A lone tyrosine was the only aromatic residue in the binding site of this target, a bacterial NIPSNAP domain-containing protein. It lay on a β-strand, in a surface made of strands, an adjoining helical stretch and a few loop residues. The binder was a nanobody (VHH) of 118 residues, numbered sequentially along its chain. All structures and binding effects described here came from computer models, and none was measured in an experiment.

Target sequence: MKRKMYATVRRYEGVLDPEDAAKKVDKIFVPLVSALPGFVEYYWISLGGGSMMSITIFKTLSDAVVANEKSRTWVNEHMNLGLAPSIRIEAGQIVAYKGT

Starting nanobody: QVQLQESGGGLVQAGGSLRLSCAASGTSYRIDIMGWYRQAPGKERELVAGILRSGAADYADSVKSRFTISRDNAKNTVYLQMNSLKPEDTAVYYCAAYVFYPEDPQYWGQGTQVTVSS

Modelled complex:
Amino acid sequence: MKRKMYATVRRYEGVLDPEDAAKKVDKIFVPLVSALPGFVEYYWISLGGGSMMSITIFKTLSDAVVANEKSRTWVNEHMNLGLAPSIRIEAGQIVAYKGT
Amino acid sequence: QVQLQESGGGLVQAGGSLRLSCAASGTSYRIDIMGWYRQAPGKERELVAGILRSGAADYADSVKSRFTISRDNAKNTVYLQMNSLKPEDTAVYYCAAYVFYPEDPQYWGQGTQVTVSS
């Protein structure tokens, strides 16, 4: 049986300094989120320009909710977003995957 | 601001069943995750079950196979069917809603008491 996993995808537009954002995510946020209960994987993805995306994977829906709250709080406090940033969030159960 | 109204709690004998309902109102936002938490006296609030808009559901191990969560997206209503109730299921049950938009990420109901007598 495949274990249940839940992904949260956060799409960011208007990130003013993508290189700085990536450094802060890597050095500060990744250690924070990877220490949360139920953590599986985390990705911060450059989509070009000020467009960025994260994929956060947790073992339970409850753990994913906690992780999303930490992500929202951290972004509000640490990321240099423009005057009207656009953030889109989707969550779902992973129904097919293959890892190495 | 989302308002959550629970119903369906009460007193039931062990082995019995109850169905909880929770209707959400006060928002034009979609509600991405709905769920049920419970808190027994002297214990921390714990997740019972959660459900995505798709119907994908997750359960605490202690209630698997006995409880079923469902939702009606058109009514913004979540249900918890509780079968084979045990005295250890006695708690205040709280409805929760999570909106992935911008100011208020999680909302709670006032709670409904479930008491399972042996």

The starting nanobody had no reliably modelled position on the target. Each candidate was made from the best design so far and compared with it. Edits always refer to the binder.

## Candidate 1: Y98E

Y98E, in CDR3, was predicted to diminish binding. It replaced a large aromatic ring with a negatively charged side chain. Neither version settled into a dependable pose, so no particular contact could explain the decline.

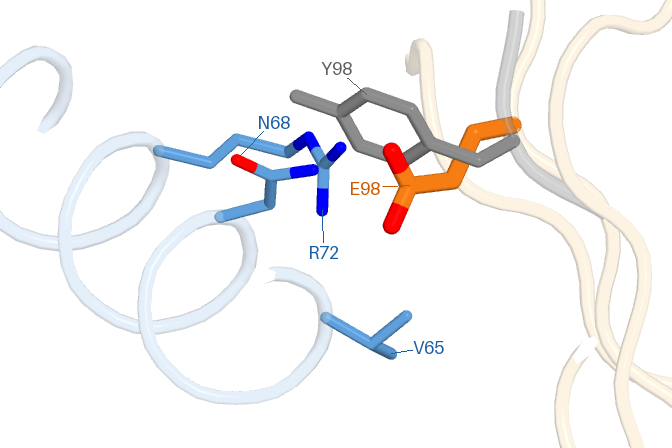
Y98E with target V65, N68 and R72, the old binder laid onto the new pose; in close-ups the old side chain is gray, the new one orange and target residues blue. Here and below, any dashes link polar atoms that lie close in one sampled model; the text counts only contacts that most of the models share.

## Candidate 2: L52F

In CDR2, L52F was predicted to be damaging. Phenylalanine kept the position hydrophobic but was bulkier and less flexible than leucine. With the binder's placement uncertain before and after, the cause remained unknown.

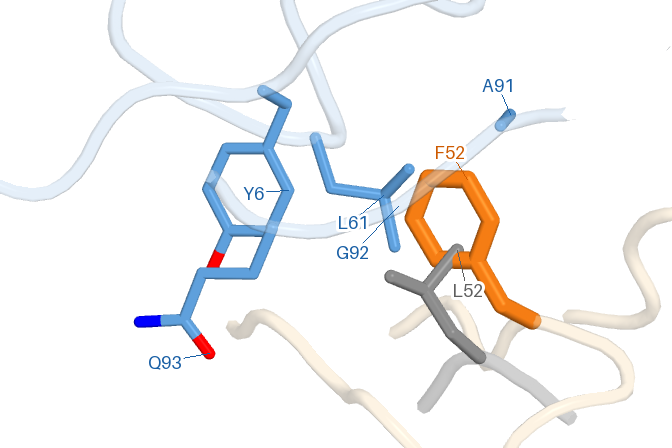
L52F with target Y6, L61, A91, G92 and Q93.

## Candidate 3: A56T

A56T, also in CDR2, was predicted to destabilize the complex. Threonine added a hydroxyl and a methyl group to a very small side chain. The model again offered no trustworthy contacts to interpret.

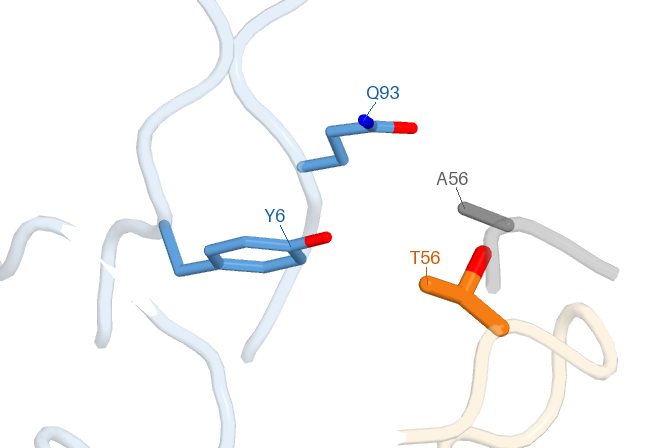
A56T with target Y6 and Q93.

## Candidate 4: Y98H

Y98H was predicted to be damaging. Histidine kept a ring at this CDR3 position, though a smaller and more polar one. The binder still lacked a defined pose, leaving the result unexplained.

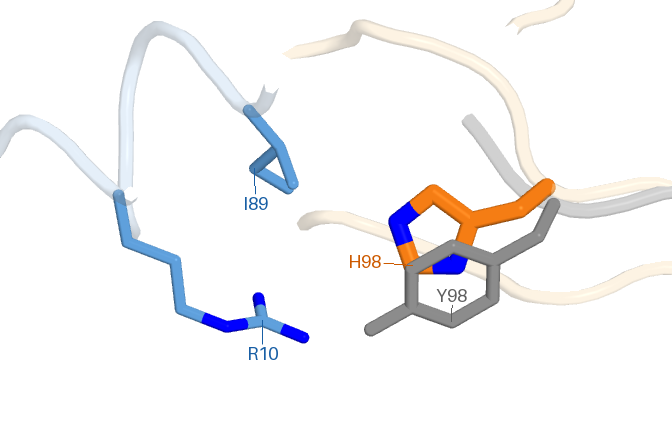
Y98H with target R10 and I89, the old binder laid onto the new pose.

## Candidate 5: I33L

The CDR1 edit I33L was predicted to diminish binding. It only moved the branch point of a hydrophobic side chain, and neither design was placed well enough to show why that mattered. The starting nanobody remained the best design so far.

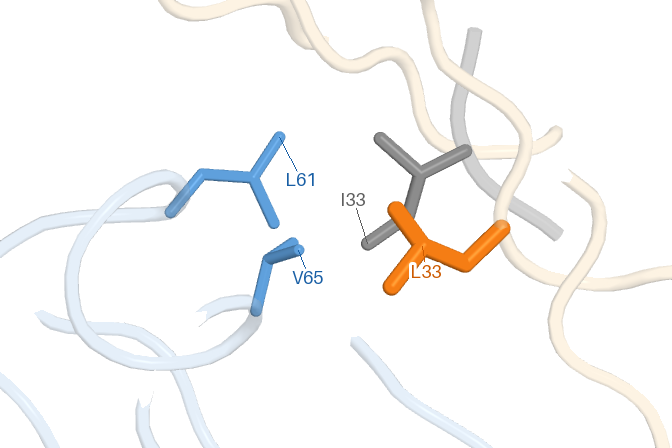
I33L with target L61 and V65.

## Candidate 6: Q106R

Q106R, in CDR3, was predicted to stabilize the complex. The glutamine version had no reliable pose, whereas the arginine version docked with R106 forming a salt bridge to E69 on the target's helix. A long, positively charged side chain suited this acidic residue, and the pairing probably helped fix the binder's orientation. The edit was carried forward.

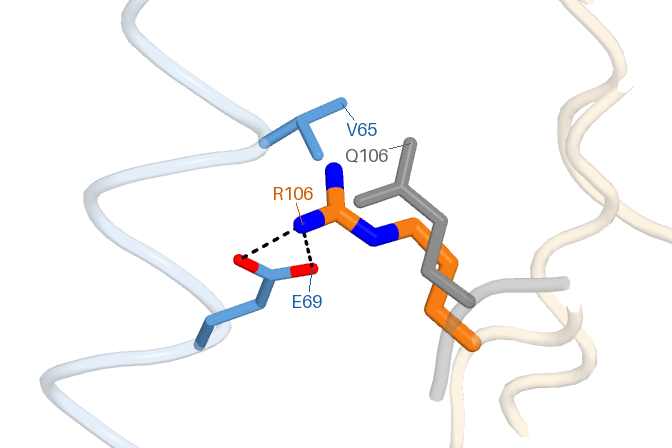
Q106R with target V65 and E69.

## Candidate 7: V99I + E103R + R106A

Three CDR3 edits together, V99I + E103R + R106A, were predicted to be severely damaging. Beforehand, V99 had made no consistent target contact, E103 had formed a backbone hydrogen bond to target R72, and R106 had paired with target E69. Afterwards the pose could no longer be trusted.

Alanine could not keep the salt bridge, and arginine at 103 may have brought a like charge near R72. Either could have contributed, but the edits were not separated.

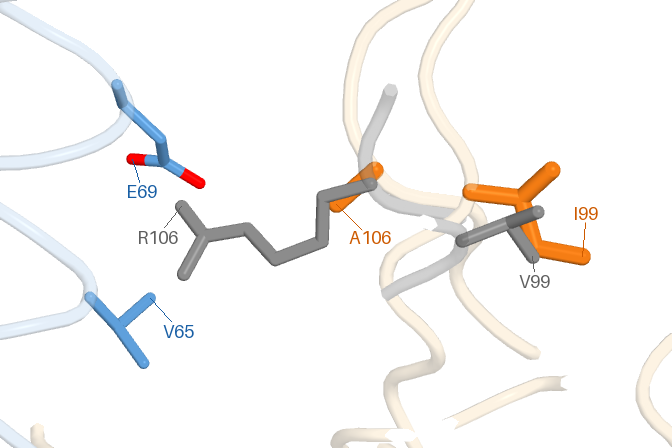
R106A and V99I with target V65 and E69, the variant laid onto the earlier design's pose.

## Candidate 8: S54D + A56S + Y98E

S54D + A56S + Y98E was predicted to destabilize the complex. In CDR2, S54 had lacked a lasting contact and A56 had rested against target Q93. In CDR3, Y98 had lain across V65, N68 and E69 of the target's helix. The new design had no well-defined pose.

Glutamate at 98 would have been a poor partner for both the nonpolar V65 and the acidic E69. It had also been unfavorable alone in candidate 1, though its share of this result was unknown.

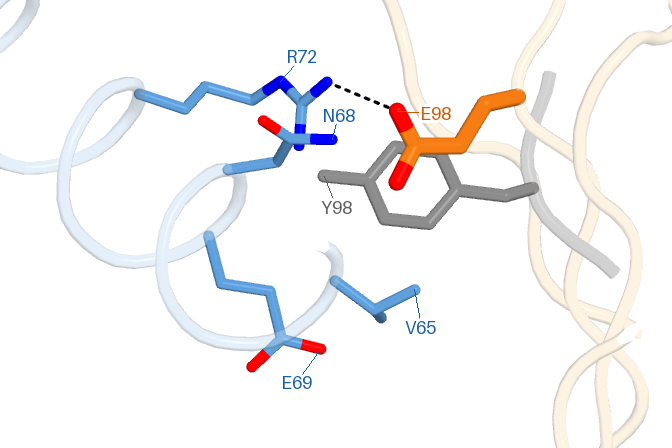
Y98E with target V65, N68, E69 and R72.

## Candidate 9: S28T + Y98I + P105V

The combination S28T + Y98I + P105V was predicted to boost binding. Position 28, in CDR1, had no regular contact with the target in either form. In CDR3, I98 kept only V65 of the three target residues the tyrosine had touched, and V105 gave up proline's glancing contact with target R72. Elsewhere, binder L52 gained packing against target A91.

A compact hydrophobic side chain may have matched V65 better than a broad ring, and removing proline may have let the loop relax. No edit could be credited individually, and all three were carried forward.

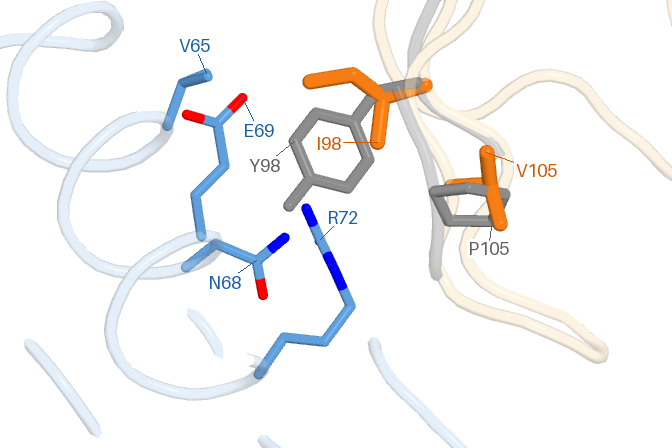
Y98I and P105V with target V65, N68, E69 and R72.

## Candidate 10: A56R

A56R was predicted to diminish binding sharply. Alanine had sat against Q93 on a target strand, and with arginine the model no longer placed the binder reliably. The close fit of CDR2 probably left little room for a long, charged side chain.

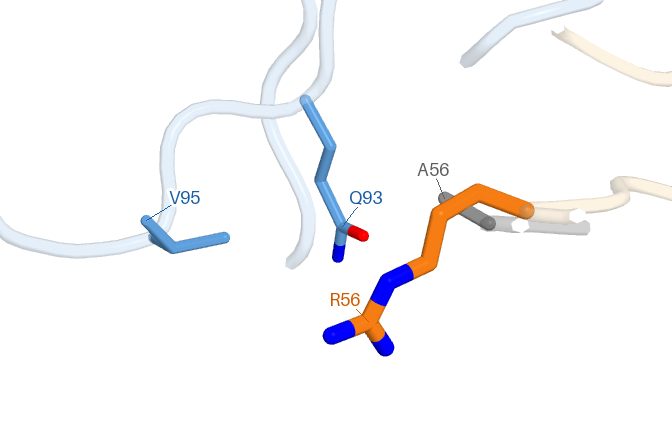
A56R with target Q93 and V95.

## Candidate 11: D104V

D104V, in CDR3, was predicted to be tolerated, with essentially no change. The aspartate had formed salt bridges with target R10 and R72, a hydrogen bond to N68 and a backbone hydrogen bond to R72, and it had packed against R72 and I89. Valine instead leaned on target N68 and E69.

Neighboring binder residues adjusted: F100 left target E90 and gained T8 and N68, while Y101 reached target I87. The new packing may have offset the lost polar network, whose charges would also have been costly to strip of water. The edit was not kept.

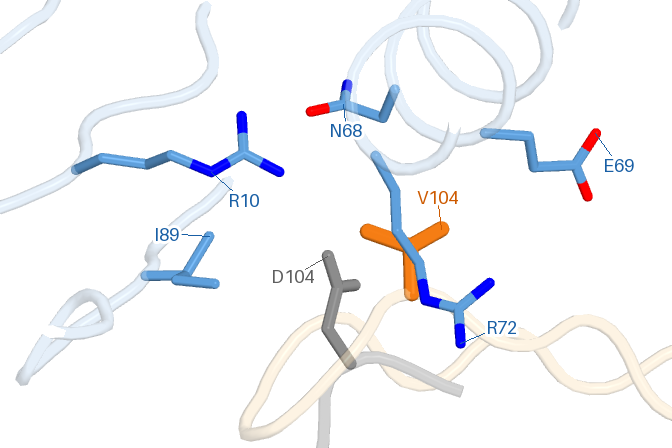
D104V with target R10, N68, E69, R72 and I89.

## Candidate 12: F100T

At CDR3 position 100, F100T was predicted to be highly damaging. The phenylalanine ring had covered I89, E90 and A91 along a target strand. With threonine, the binder lost its defined pose. A short, partly polar side chain presumably could not replace that broad nonpolar contact.

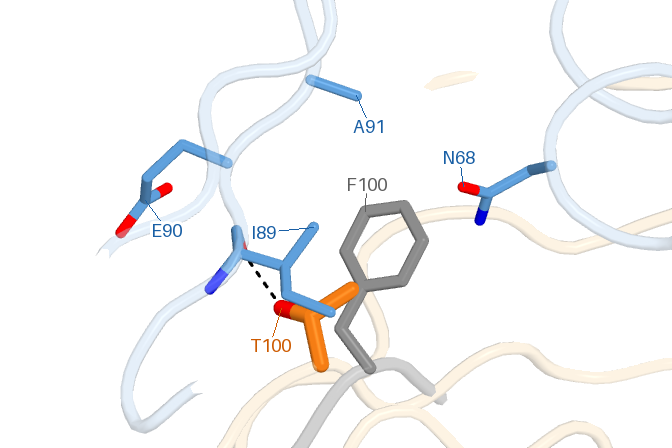
F100T with target N68, I89, E90 and A91.

## Candidate 13: R106V

R106V was predicted to destabilize the complex. The salt bridge to target E69 disappeared, and valine found no stable contact in its place. Binder I33 gained packing on target V65, while F100 lost its contact with target E90. Together with candidate 6, this suggested that position 106 needed the charge and reach to pair with E69.

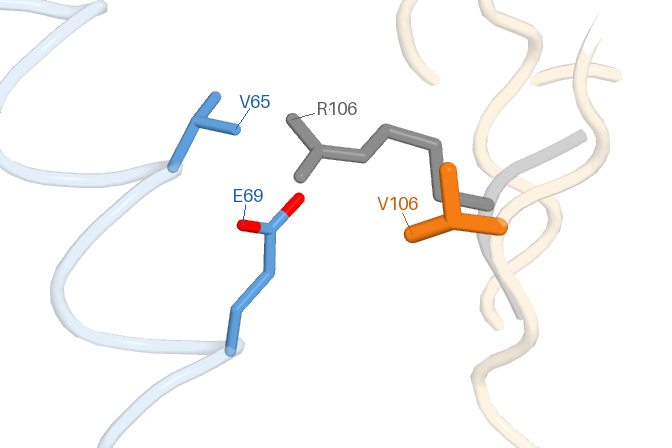
R106V with target V65 and E69.

## Candidate 14: F100I

F100I was predicted to destabilize the complex greatly. Isoleucine touched only target I89, giving up E90 and A91. Binder Y101 gained a hydrogen bond to the backbone of target I87 and packed against I87 and R88. However, L52 lost target A91, and D104 lost both its hydrogen bond to target N68 and its salt bridge to R72.

Since isoleucine and threonine both fared badly, hydrophobicity alone seemed insufficient. The size and flat shape of the ring probably helped seat the surrounding residues.

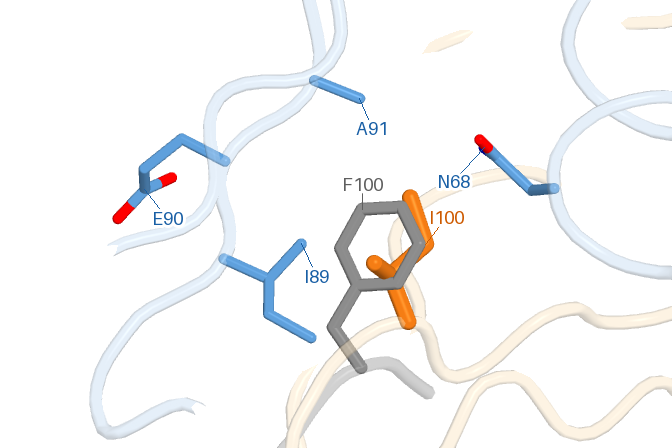
F100I with target N68, I89, E90 and A91.

## Candidate 15: E103H

E103H, in CDR3, was predicted to be advantageous. Both glutamate and histidine only grazed target R72, so direct contacts did not explain the gain. Removing a negative charge next to binder D104 may have favored the loop's bound shape, but that was conjecture. The edit was carried forward.

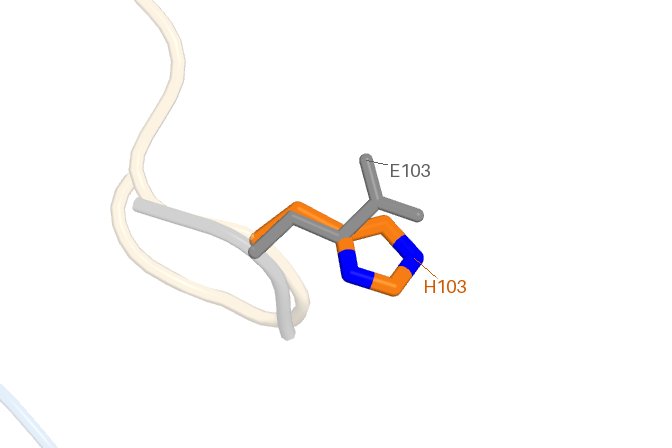
E103H, with no target residue close enough to be drawn.

## Candidate 16: A56R

A56R, now in the design carrying H103, was predicted to be strongly damaging. This time the pose held, and arginine kept alanine's packing on target Q93 while adding a hydrogen bond to it. Elsewhere, binder I33 lost target L61 and binder L52 lost target Q93.

Accommodating the arginine apparently cost more in neighboring packing than the hydrogen bond returned. This agreed with candidates 3 and 10, where larger side chains also did worse than alanine.

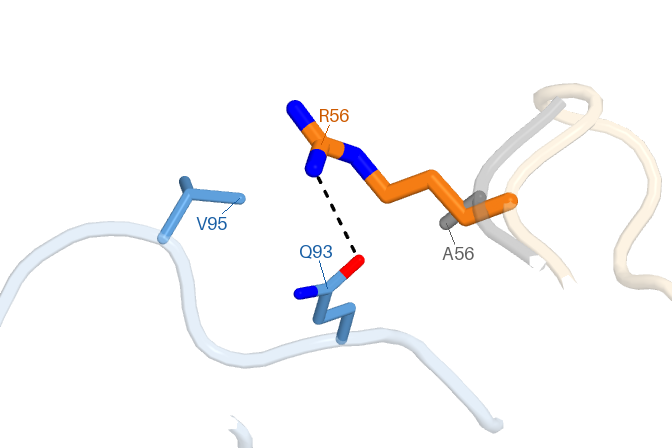
A56R with target Q93 and V95.

## Candidate 17: M34F

M34F, in CDR1, was predicted to leave binding about the same. Neither side chain made sustained contact with the target, as expected for a position that usually faces the nanobody's core. Binder D58 lost its packing on target T60 without evident cost. The edit was not kept.

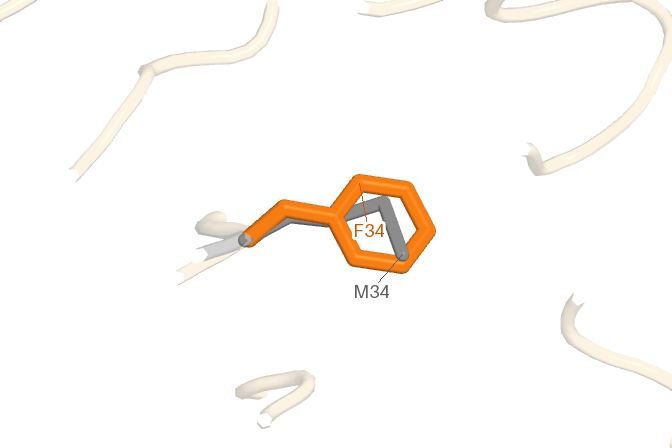
M34F, with no target residue close enough to be drawn.

## The best design

The best design overall was candidate 15, which carried S28T + Y98I + E103H + P105V + Q106R. It was predicted to bind far better than the starting nanobody, and its interface was modelled with confidence.

Final nanobody: QVQLQESGGGLVQAGGSLRLSCAASGTTYRIDIMGWYRQAPGKERELVAGILRSGAADYADSVKSRFTISRDNAKNTVYLQMNSLKPEDTAVYYCAAIVFYPHDVRYWGQGTQVTVSS

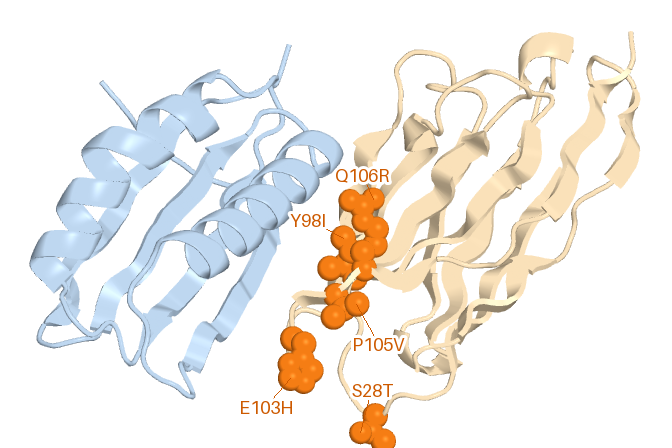
The whole final complex, with the target in pale blue, the binder in pale orange and the side chains that differ from the start as orange spheres.

## What the target wanted from a binder

In CDR3, the predictions favored a large aromatic side chain at binder position 100, over target I89, E90 and A91, and an arginine at 106 to pair with target E69. Isoleucine at 98 suited target V65, although it was only tried alongside other edits. Histidine was preferred to glutamate at 103 for unclear reasons. Binder D104 engaged target R10, N68 and R72, yet valine was predicted to do as well, so its many contacts did not make it indispensable.

In CDR2, the models favored a small alanine at 56 against target Q93, with binder L52 resting on target Y6, L61, G92 and Q93. Binder I33 also touched L61. Contacts never tested by an edit included binder R30's salt bridge to target E90, Y101 on R88, framework L47 on S62, A57's backbone hydrogen bond to K4, and D58's packing on Y6, T60 and L61. Binder D32 sat near the like-charged target E90, a possible liability that also went untested.

The predictions argued against replacing the ring at binder position 100 with a smaller side chain, removing the positive charge at 106, enlarging 56, or putting glutamate or histidine at 98. L52F and I33L were also disfavored, though only in a design whose pose was uncertain.